# A nanobody against a phage head completion protein

The target is a phage head completion protein from Lutibacter, or possibly one domain of it.

Target sequence: MNKKPQIGTLNQPVILNKITTVVSETGQKSKSEVQFINPLWAYLDDVSGNESVDGKVIALNVRKYTVRYNEEILTEGDKMVIVDADGSYNIHSIEQLGRKTYLVLKCSKRE

Starting nanobody: DVQLVESGGGLVQPGGSLRLSCAASESISSFTLMAWYRQGPGEQRELVAVIFSNGAIAYADSVKGRFTISRDNAKNMVYLLMSNLRPEDTAVYYCNRNRRGPWGQGTQVTVSS

In silico complex, binder last:
Amino acid sequence: MNKKPQIGTLNQPVILNKITTVVSETGQKSKSEVQFINPLWAYLDDVSGNESVDGKVIALNVRKYTVRYNEEILTEGDKMVIVDADGSYNIHSIEQLGRKTYLVLKCSKRE
Amino acid sequence: DVQLVESGGGLVQPGGSLRLSCAASESISSFTLMAWYRQGPGEQRELVAVIFSNGAIAYADSVKGRFTISRDNAKNMVYLLMSNLRPEDTAVYYCNRNRRGPWGQGTQVTVSS
């Protein structure tokens, strides 16, 4: 069960990027990451215990971020990646925490 | 192991300005972000400003509108332009790509009348 973060613990800067397919002049397809919204402050839950995870492997591969409620994130976030100081992570699920106060993003490390 | 050298601190009066510089031993374009932190006497280190590799920027509320972060990838430098300085901005300032270290020596900023 997710808990509301304490004030001041939203101190991890993140961005959310939408992955789009870009077609070159020659018709070659490639992926492009385009920032979807302005940078956010997030609480990074040190996570791995609630997900039946191996401490070292899961701490590297799985993260939960709590951010302030944003309807665009709620509706579009599972099509995005989240980027922090350690790299980028795929967003797999989004849950509301409270009445339109926070969102919890469950993420796994991208290859 | 990245090495970081901060410079540009000093003693200034309230309302003054300073420009801090951060030289990194590795290419900053390879990091997802670079950030400035500060630590006042007896306080925990706090994030002040961040610049992401795509150019996105964020500031702590306490400095928004007064501080400007920037970078020069060719010179491998990150900067913090501080304007309208207040006594509460007094701290040792550090740059880093994350919150964990390793940290440089930092540069002291003292704002005093």

The site combines strand residues of the target, including Asn11 to Ile15, Gln35, Trp41, Val83 and Asp84, with its loop residues Pro39, Ala85 and Asp86. Numbering is sequential along each chain, not by an antibody scheme. Every structure and change in binding here is predicted rather than measured.

Each step mutates the working design, the best nanobody so far. Mutated residues belong to the binder, and the partners they touch belong to the target.

## The three binding loops

In CDR1, Thr32 rests against Val83 and hydrogen-bonds to the backbone of Asp84 and Ala85. In CDR2, Asn54 hydrogen-bonds to Gln35. Are Thr32Pro and Asn54Asp bad news for binding? Yes, predicted binding suffers badly, and no reliable pose emerges. Proline cannot donate a hydrogen bond and aspartate adds a charge, so either could be responsible.

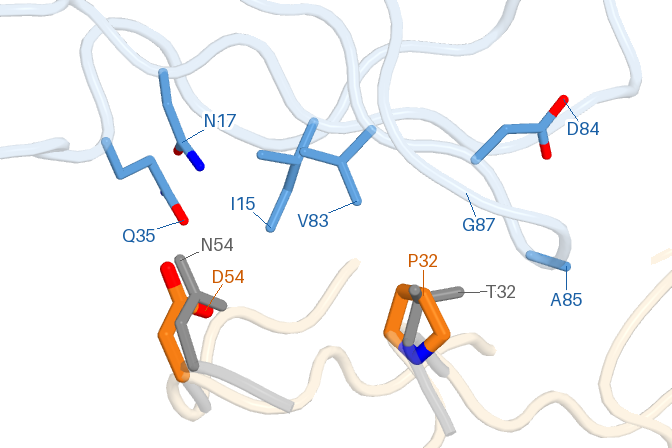
Thr32Pro and Asn54Asp near the target's Gln35, Val83, Asp84 and Ala85, with old side chains gray, new ones orange and target residues blue. Dashes in these pictures mark polar contacts in a single prediction; the discussion ignores those that don't recur across predictions.

In CDR3, Asn98 grazes Ala85, while Arg99 lies against Asn11 and hydrogen-bonds to its backbone. Do Asn98Leu and Arg99Tyr weaken the interaction? Yes, the modelled interaction is far weaker, with no trustworthy placement. Removing a positive charge near the target's aspartates may contribute.

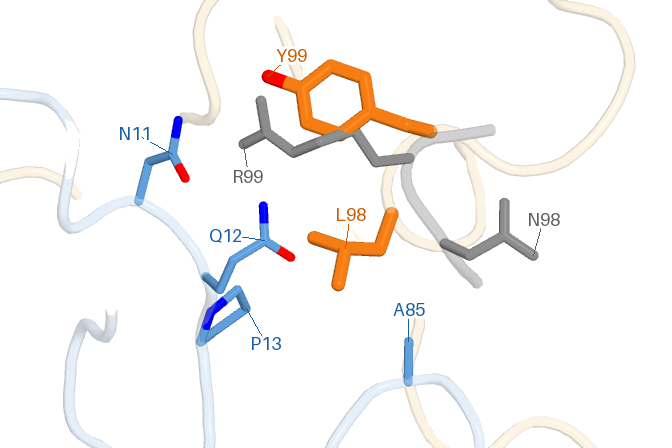
Asn98Leu and Arg99Tyr beside the target's Asn11, Gln12, Pro13 and Ala85.

Phe52 in CDR2 covers Pro13, Val14, Ile15 and Pro39, while Arg97 in CDR3 only brushes Ala85. Do Phe52Pro and Arg97Leu give better affinity than the working design has? No, predicted affinity is much poorer and the pose uncertain. Proline probably cannot cover that hydrophobic patch, and it may also distort the loop.

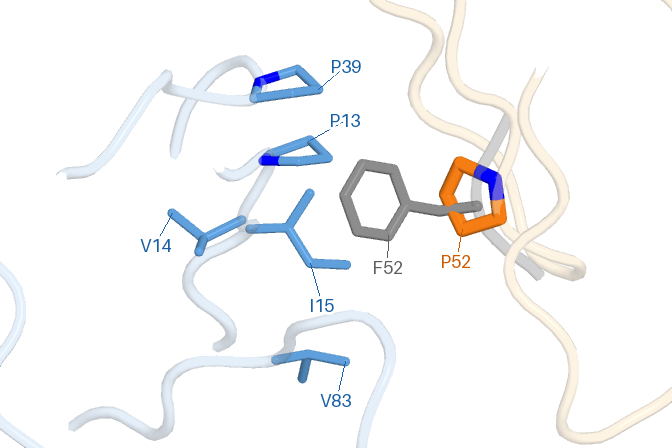
Phe52Pro laid onto the earlier pose, with the target's Pro13, Val14, Ile15 and Pro39.

What about Phe52Tyr, on that same patch, with Arg99Gln beside Asn11: is that bad news? Yes, computed binding falls sharply. Tyr52 adds hydrogen bonds to the backbone of Pro13 and Val14, and Gln99 bonds to Asn11, while the binder's Thr32 loses its backbone bonds. These contacts do not readily explain so large a drop, though the missing charge at 99 might.

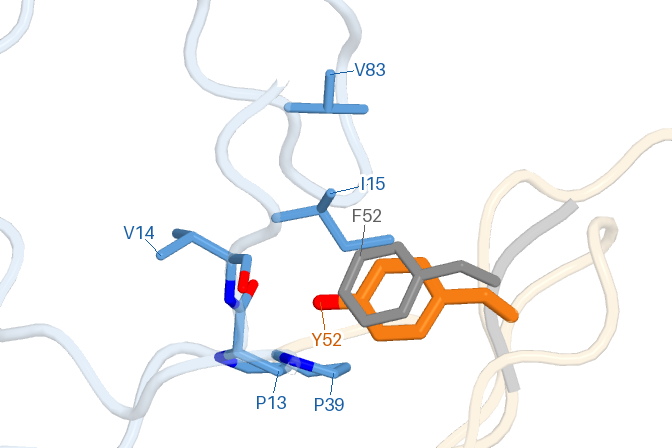
Phe52Tyr among the target's Pro13, Val14, Ile15 and Pro39.

## Around the target's Pro13 and Ala85

Thr32 sits by Val83 to Ala85, and Val50 in CDR2 touches Pro13. Do Thr32Phe and Val50Arg loosen the complex? Yes, greatly, in a prediction that cannot settle on a pose. A long, charged arginine plausibly fits poorly where valine meets a nonpolar ring, although the phenylalanine may share the blame.

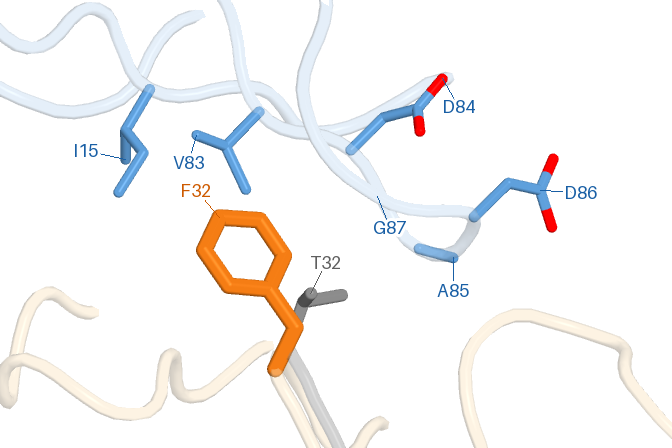
Thr32Phe laid onto the earlier pose, near the target's Ile15 and Val83 to Gly87.

Asn98 has only its faint contact with Ala85, and neighbouring Arg100 forms a salt bridge with Asp86. Do Asn98Ile and Arg100Lys improve on the working design's affinity? Yes, predicted affinity is better, and both mutations are carried forward.

Ile98 nestles against Pro13 and Ala85, and Lys100 keeps the salt bridge. The binder's Arg99 now pairs with Asp84 as well as Asp86 and bonds to Gln12, despite approaching the target's positive Arg63. Added hydrophobic contact and charge pairing seem to outweigh the loss of Thr32's hydrogen bonds and Phe52's contact with Pro39, but neither mutation can be credited alone.

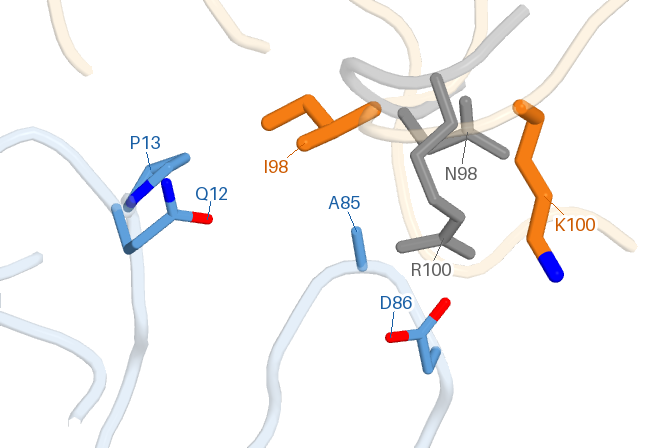
Asn98Ile and Arg100Lys with the target's Gln12, Pro13, Ala85 and Asp86.

Leu33 in CDR1 leans on Ala85, and Ile57 in CDR2 skims Pro39. Do Leu33Phe and Ile57Leu spell trouble? Yes, predicted binding suffers heavily, and no dependable pose is found. The space beside Ala85 may suit leucine better than a rigid ring.

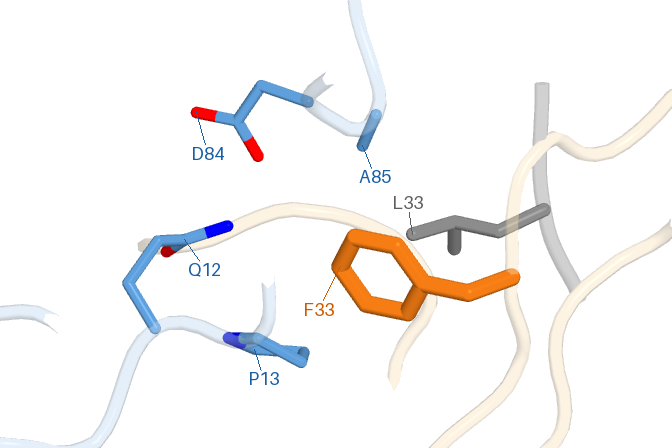
Leu33Phe near the target's Gln12, Pro13, Asp84 and Ala85.

Thr32 now touches just Ala85, while Arg99 engages Gln12 and both aspartates. Do Thr32Gly and Arg99Tyr weaken the interaction? Yes, it is predicted to weaken severely, and the binder's position is unresolved. Tyrosine cannot replace the salt bridges, and glycine may make CDR1 floppier.

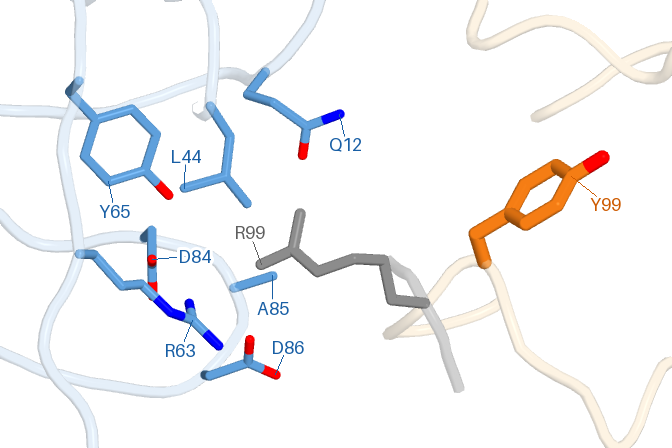
Arg99Tyr laid onto the earlier pose, with the target's Gln12, Arg63, Asp84 and Asp86.

Ile57 is marginal at Pro39, and Ile98 contacts Pro13 and Ala85. Do Ile57Val and Ile98Ser raise affinity above the working design's? No, computed affinity is far poorer. Val57 stays marginal, while Ser98 hardly reaches Ala85 and leaves Pro13. The binder's Arg99 loses Asp84 and its Lys100 loses Asp86, suggesting that isoleucine also helps position its charged neighbours.

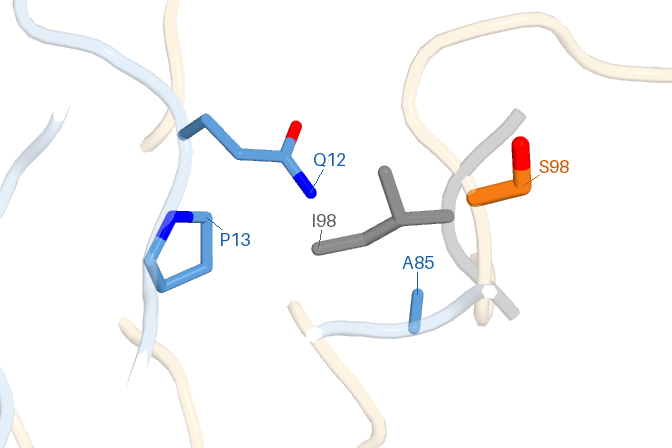
Ile98Ser beside the target's Gln12, Pro13 and Ala85.

With Thr32 against Ala85 and Asn54 bonded to Gln35, are Thr32Arg and Asn54Asp bad news? Yes, predicted binding drops steeply, with no convincing pose. Nearby target aspartates do not guarantee that an added arginine helps. Still, Asn54Asp also featured in the first step and could be the problem in both.

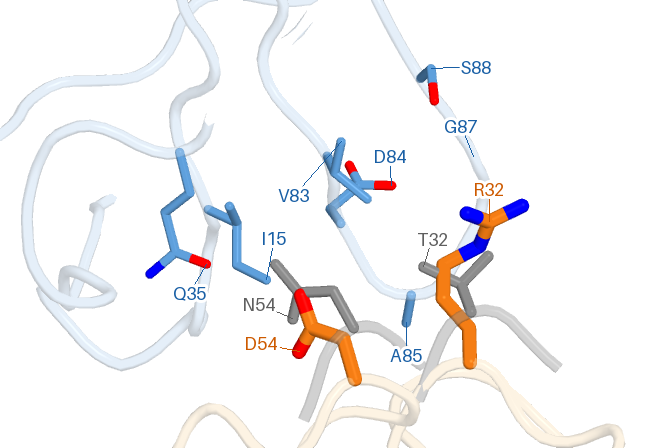
Thr32Arg and Asn54Asp near the target's Gln35 and Val83 to Ala85.

Leu33 meets Ala85, and Lys100 pairs with Asp86. Do Leu33Phe and Lys100Val weaken the hold? Yes, the modelled hold is much weaker. The pose shifts, Phe33 moves onto Pro13, and Val100 finds no lasting partner. The binder's Ile98 loses both Pro13 and Ala85, so the ring may displace it just as a charged anchor disappears.

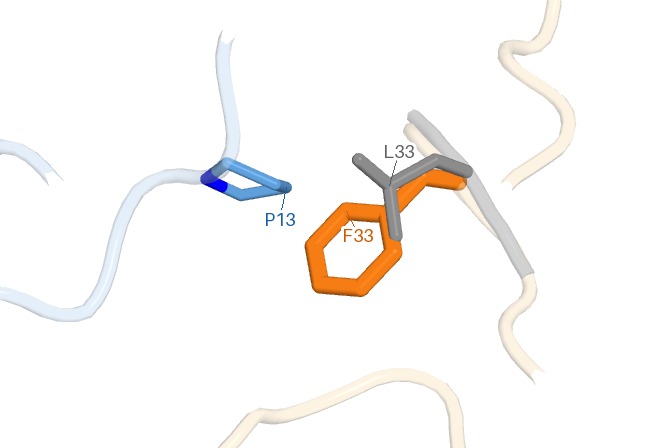
Leu33Phe by the target's Pro13, with the old binder laid onto the new pose.

## CDR2 and the target's Pro39 and Trp41

Phe52 spans Pro13 to Ile15, and Tyr59 lightly touches Trp41. Do Phe52Leu and Tyr59Leu deliver better affinity? No, expected affinity is far poorer, and the pose is unreliable. Leucine is hydrophobic but lacks phenylalanine's broad, flat face, which may matter here. Tyr59 could also support the loop's shape.

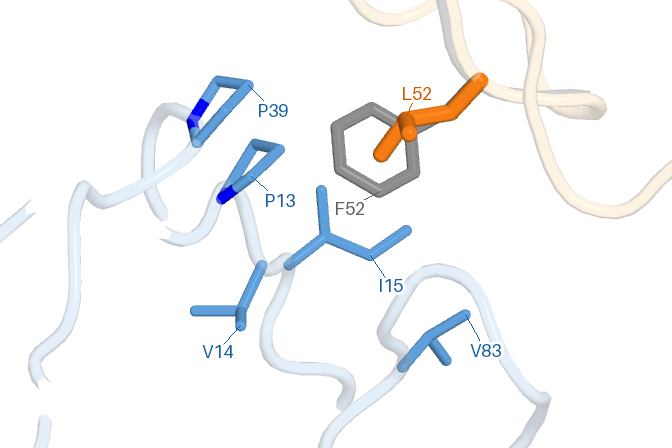
Phe52Leu laid onto the earlier pose, with the target's Pro13, Val14, Ile15 and Pro39.

Thr32 touches Ala85, and the small Ala58 in CDR2 touches Trp41. Are Thr32Asn and Ala58Met bad news for binding? No, good news: predicted binding rises, and both join the working design.

Asn32 contacts Val83 and Ala85 and restores a hydrogen bond to the Asp84 backbone. Met58 stretches across Pro13, Pro39, Leu40 and Trp41, and the binder's Phe52 regains Pro39. Flexible methionine probably fills a hydrophobic space that alanine left open, though either mutation could drive the gain.

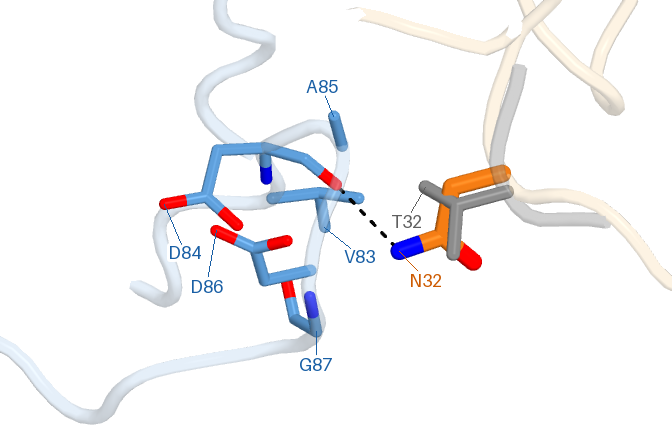
Thr32Asn beside the target's Val83 to Gly87.

Leu33 still rests on Ala85, with Ile57 at the edge of Pro39. Do Leu33Trp and Ile57Phe weaken the interaction? Yes, by a wide margin in the prediction. Trp33 reaches both Pro13 and Ala85, and Phe57 remains peripheral, but the binder's Arg99 and Lys100 both lose Asp86. As with phenylalanine, a ring at 33 may disturb CDR3.

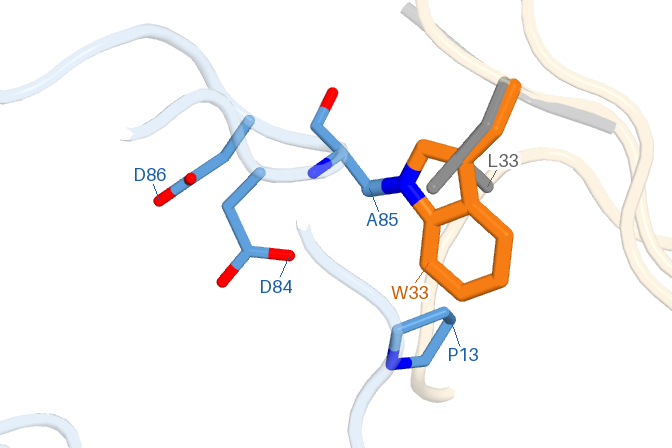
Leu33Trp among the target's Pro13, Asp84, Ala85 and Asp86.

Asn54 bonds to Gln35, and nearby Ala56 sits against Pro39. Do Asn54Tyr and Ala56Leu beat the working design's affinity? No, predicted affinity is much poorer. Tyr54 lies against Ile15 and Phe36, while Leu56 meets Ile15 and Pro39. The Gln35 bond is gone and the extra bulk may strain the turn, but the contacts leave the size of the loss unexplained.

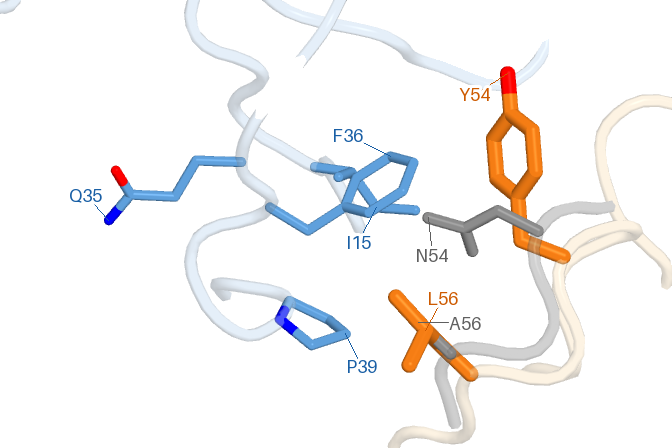
Ala56Leu and Asn54Tyr with the target's Ile15, Gln35, Phe36 and Pro39.

## CDR1 and CDR3 at the target's acidic loop

Asn32 touches Val83 and Ala85 and bonds to the Asp84 backbone, while Leu33 adjoins Ala85. Are Asn32Trp and Leu33Gln unwelcome news? Yes, computed binding suffers, though less drastically. Trp32 spreads over Val83 and Ala85 to Gly87, and Gln33 contacts Asp84 and Ala85 and bonds to the Pro13 backbone. Wider coverage apparently does not repay losing asparagine's hydrogen bond and burying a polar glutamine.

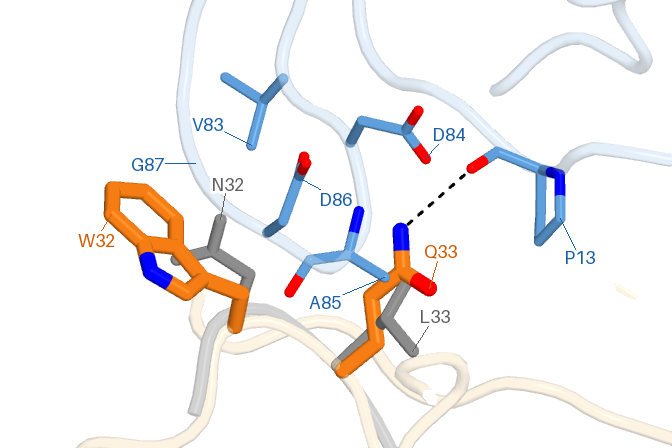
Asn32Trp and Leu33Gln with the target's Pro13 and Val83 to Gly87.

Met58 lines the patch from Pro13 to Trp41, and Arg99 holds Gln12, Asp84 and Asp86. Do Met58Ser and Arg99Tyr weaken the interaction? Yes, the predicted interaction is plainly weaker. Ser58 keeps Pro39 and hydrogen-bonds to Trp41, Tyr99 bonds to Asn11, and the binder's Lys100 loses Asp86. The new hydrogen bonds seem a poor exchange for hydrophobic coverage and salt bridges.

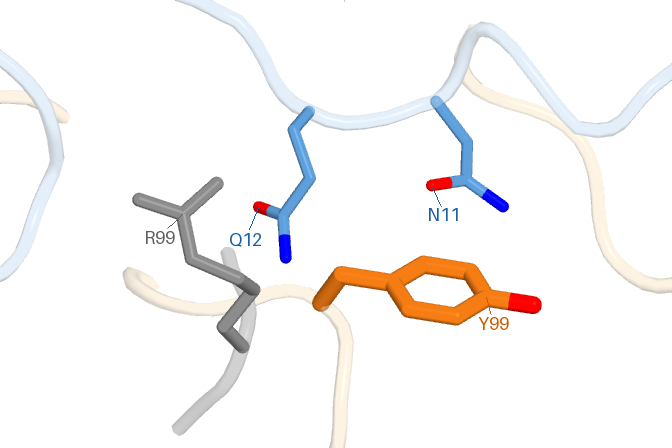
Arg99Tyr by the target's Asn11 and Gln12, with the old binder laid onto the new pose.

Asn32 has its backbone bond to Asp84, and Arg99 its salt bridges. Do Asn32Phe and Arg99Lys yield better affinity? No, modelled affinity is far poorer. Phe32 touches Ile15 and Val83 to Ala85 without the hydrogen bond. Lys99 makes no stable contact, and the binder's Lys100 again loses Asp86. Charge alone may be insufficient at 99, where arginine's forked tip can engage several partners.

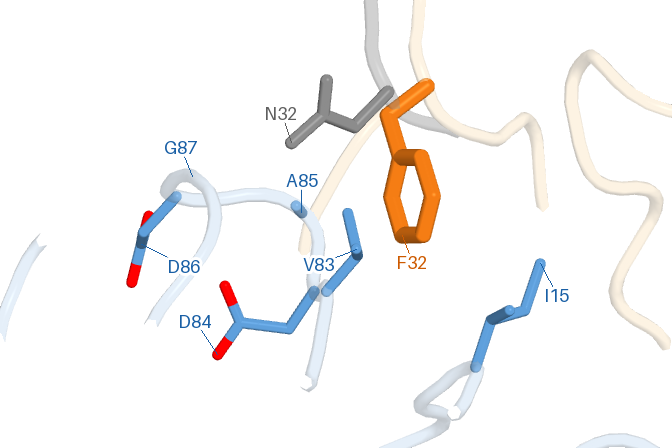
Asn32Phe near the target's Ile15 and Val83 to Gly87.

## The whole interface

The best design carries Thr32Asn, Ala58Met, Asn98Ile and Arg100Lys. It is predicted to bind far better than the start, with moderate confidence in its interface.

Final nanobody: DVQLVESGGGLVQPGGSLRLSCAASESISSFNLMAWYRQGPGEQRELVAVIFSNGAIMYADSVKGRFTISRDNAKNMVYLLMSNLRPEDTAVYYCNRIRKGPWGQGTQVTVSS

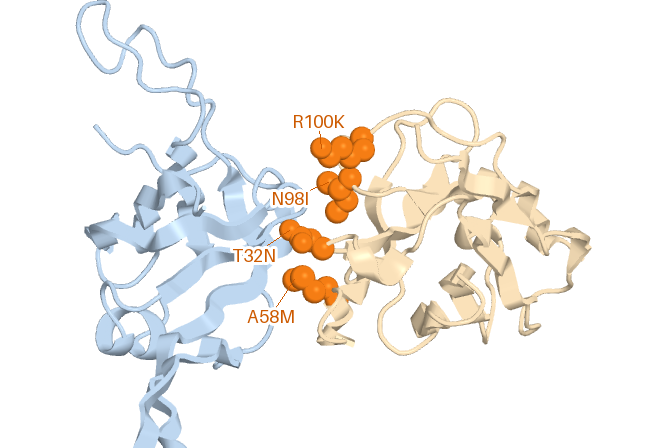
The final complex, with the target pale blue, the binder pale orange and side chains that differ from the start as orange spheres.

So what does this target want? Because mutations came in pairs, each preference is an inference. The predictions favor hydrophobic cover around the target's Pro13, Pro39 and Trp41, supplied by the binder's Phe52, Met58 and Ile98, with support from Val50 and framework Leu47. At the target's Asp84 and Asp86, they favor arginine at binder position 99 and a positive side chain at 100. Compact amides suit binder positions 32 and 54, bonding to the target's Asp84 backbone and Gln35.

They disfavor aromatic rings at binder positions 32 and 33, added bulk at 54 and 56, serine at 58 or 98, and the replacements tried for Phe52 and Arg99. Above all, they favor added contact that leaves the CDR3 salt bridges intact.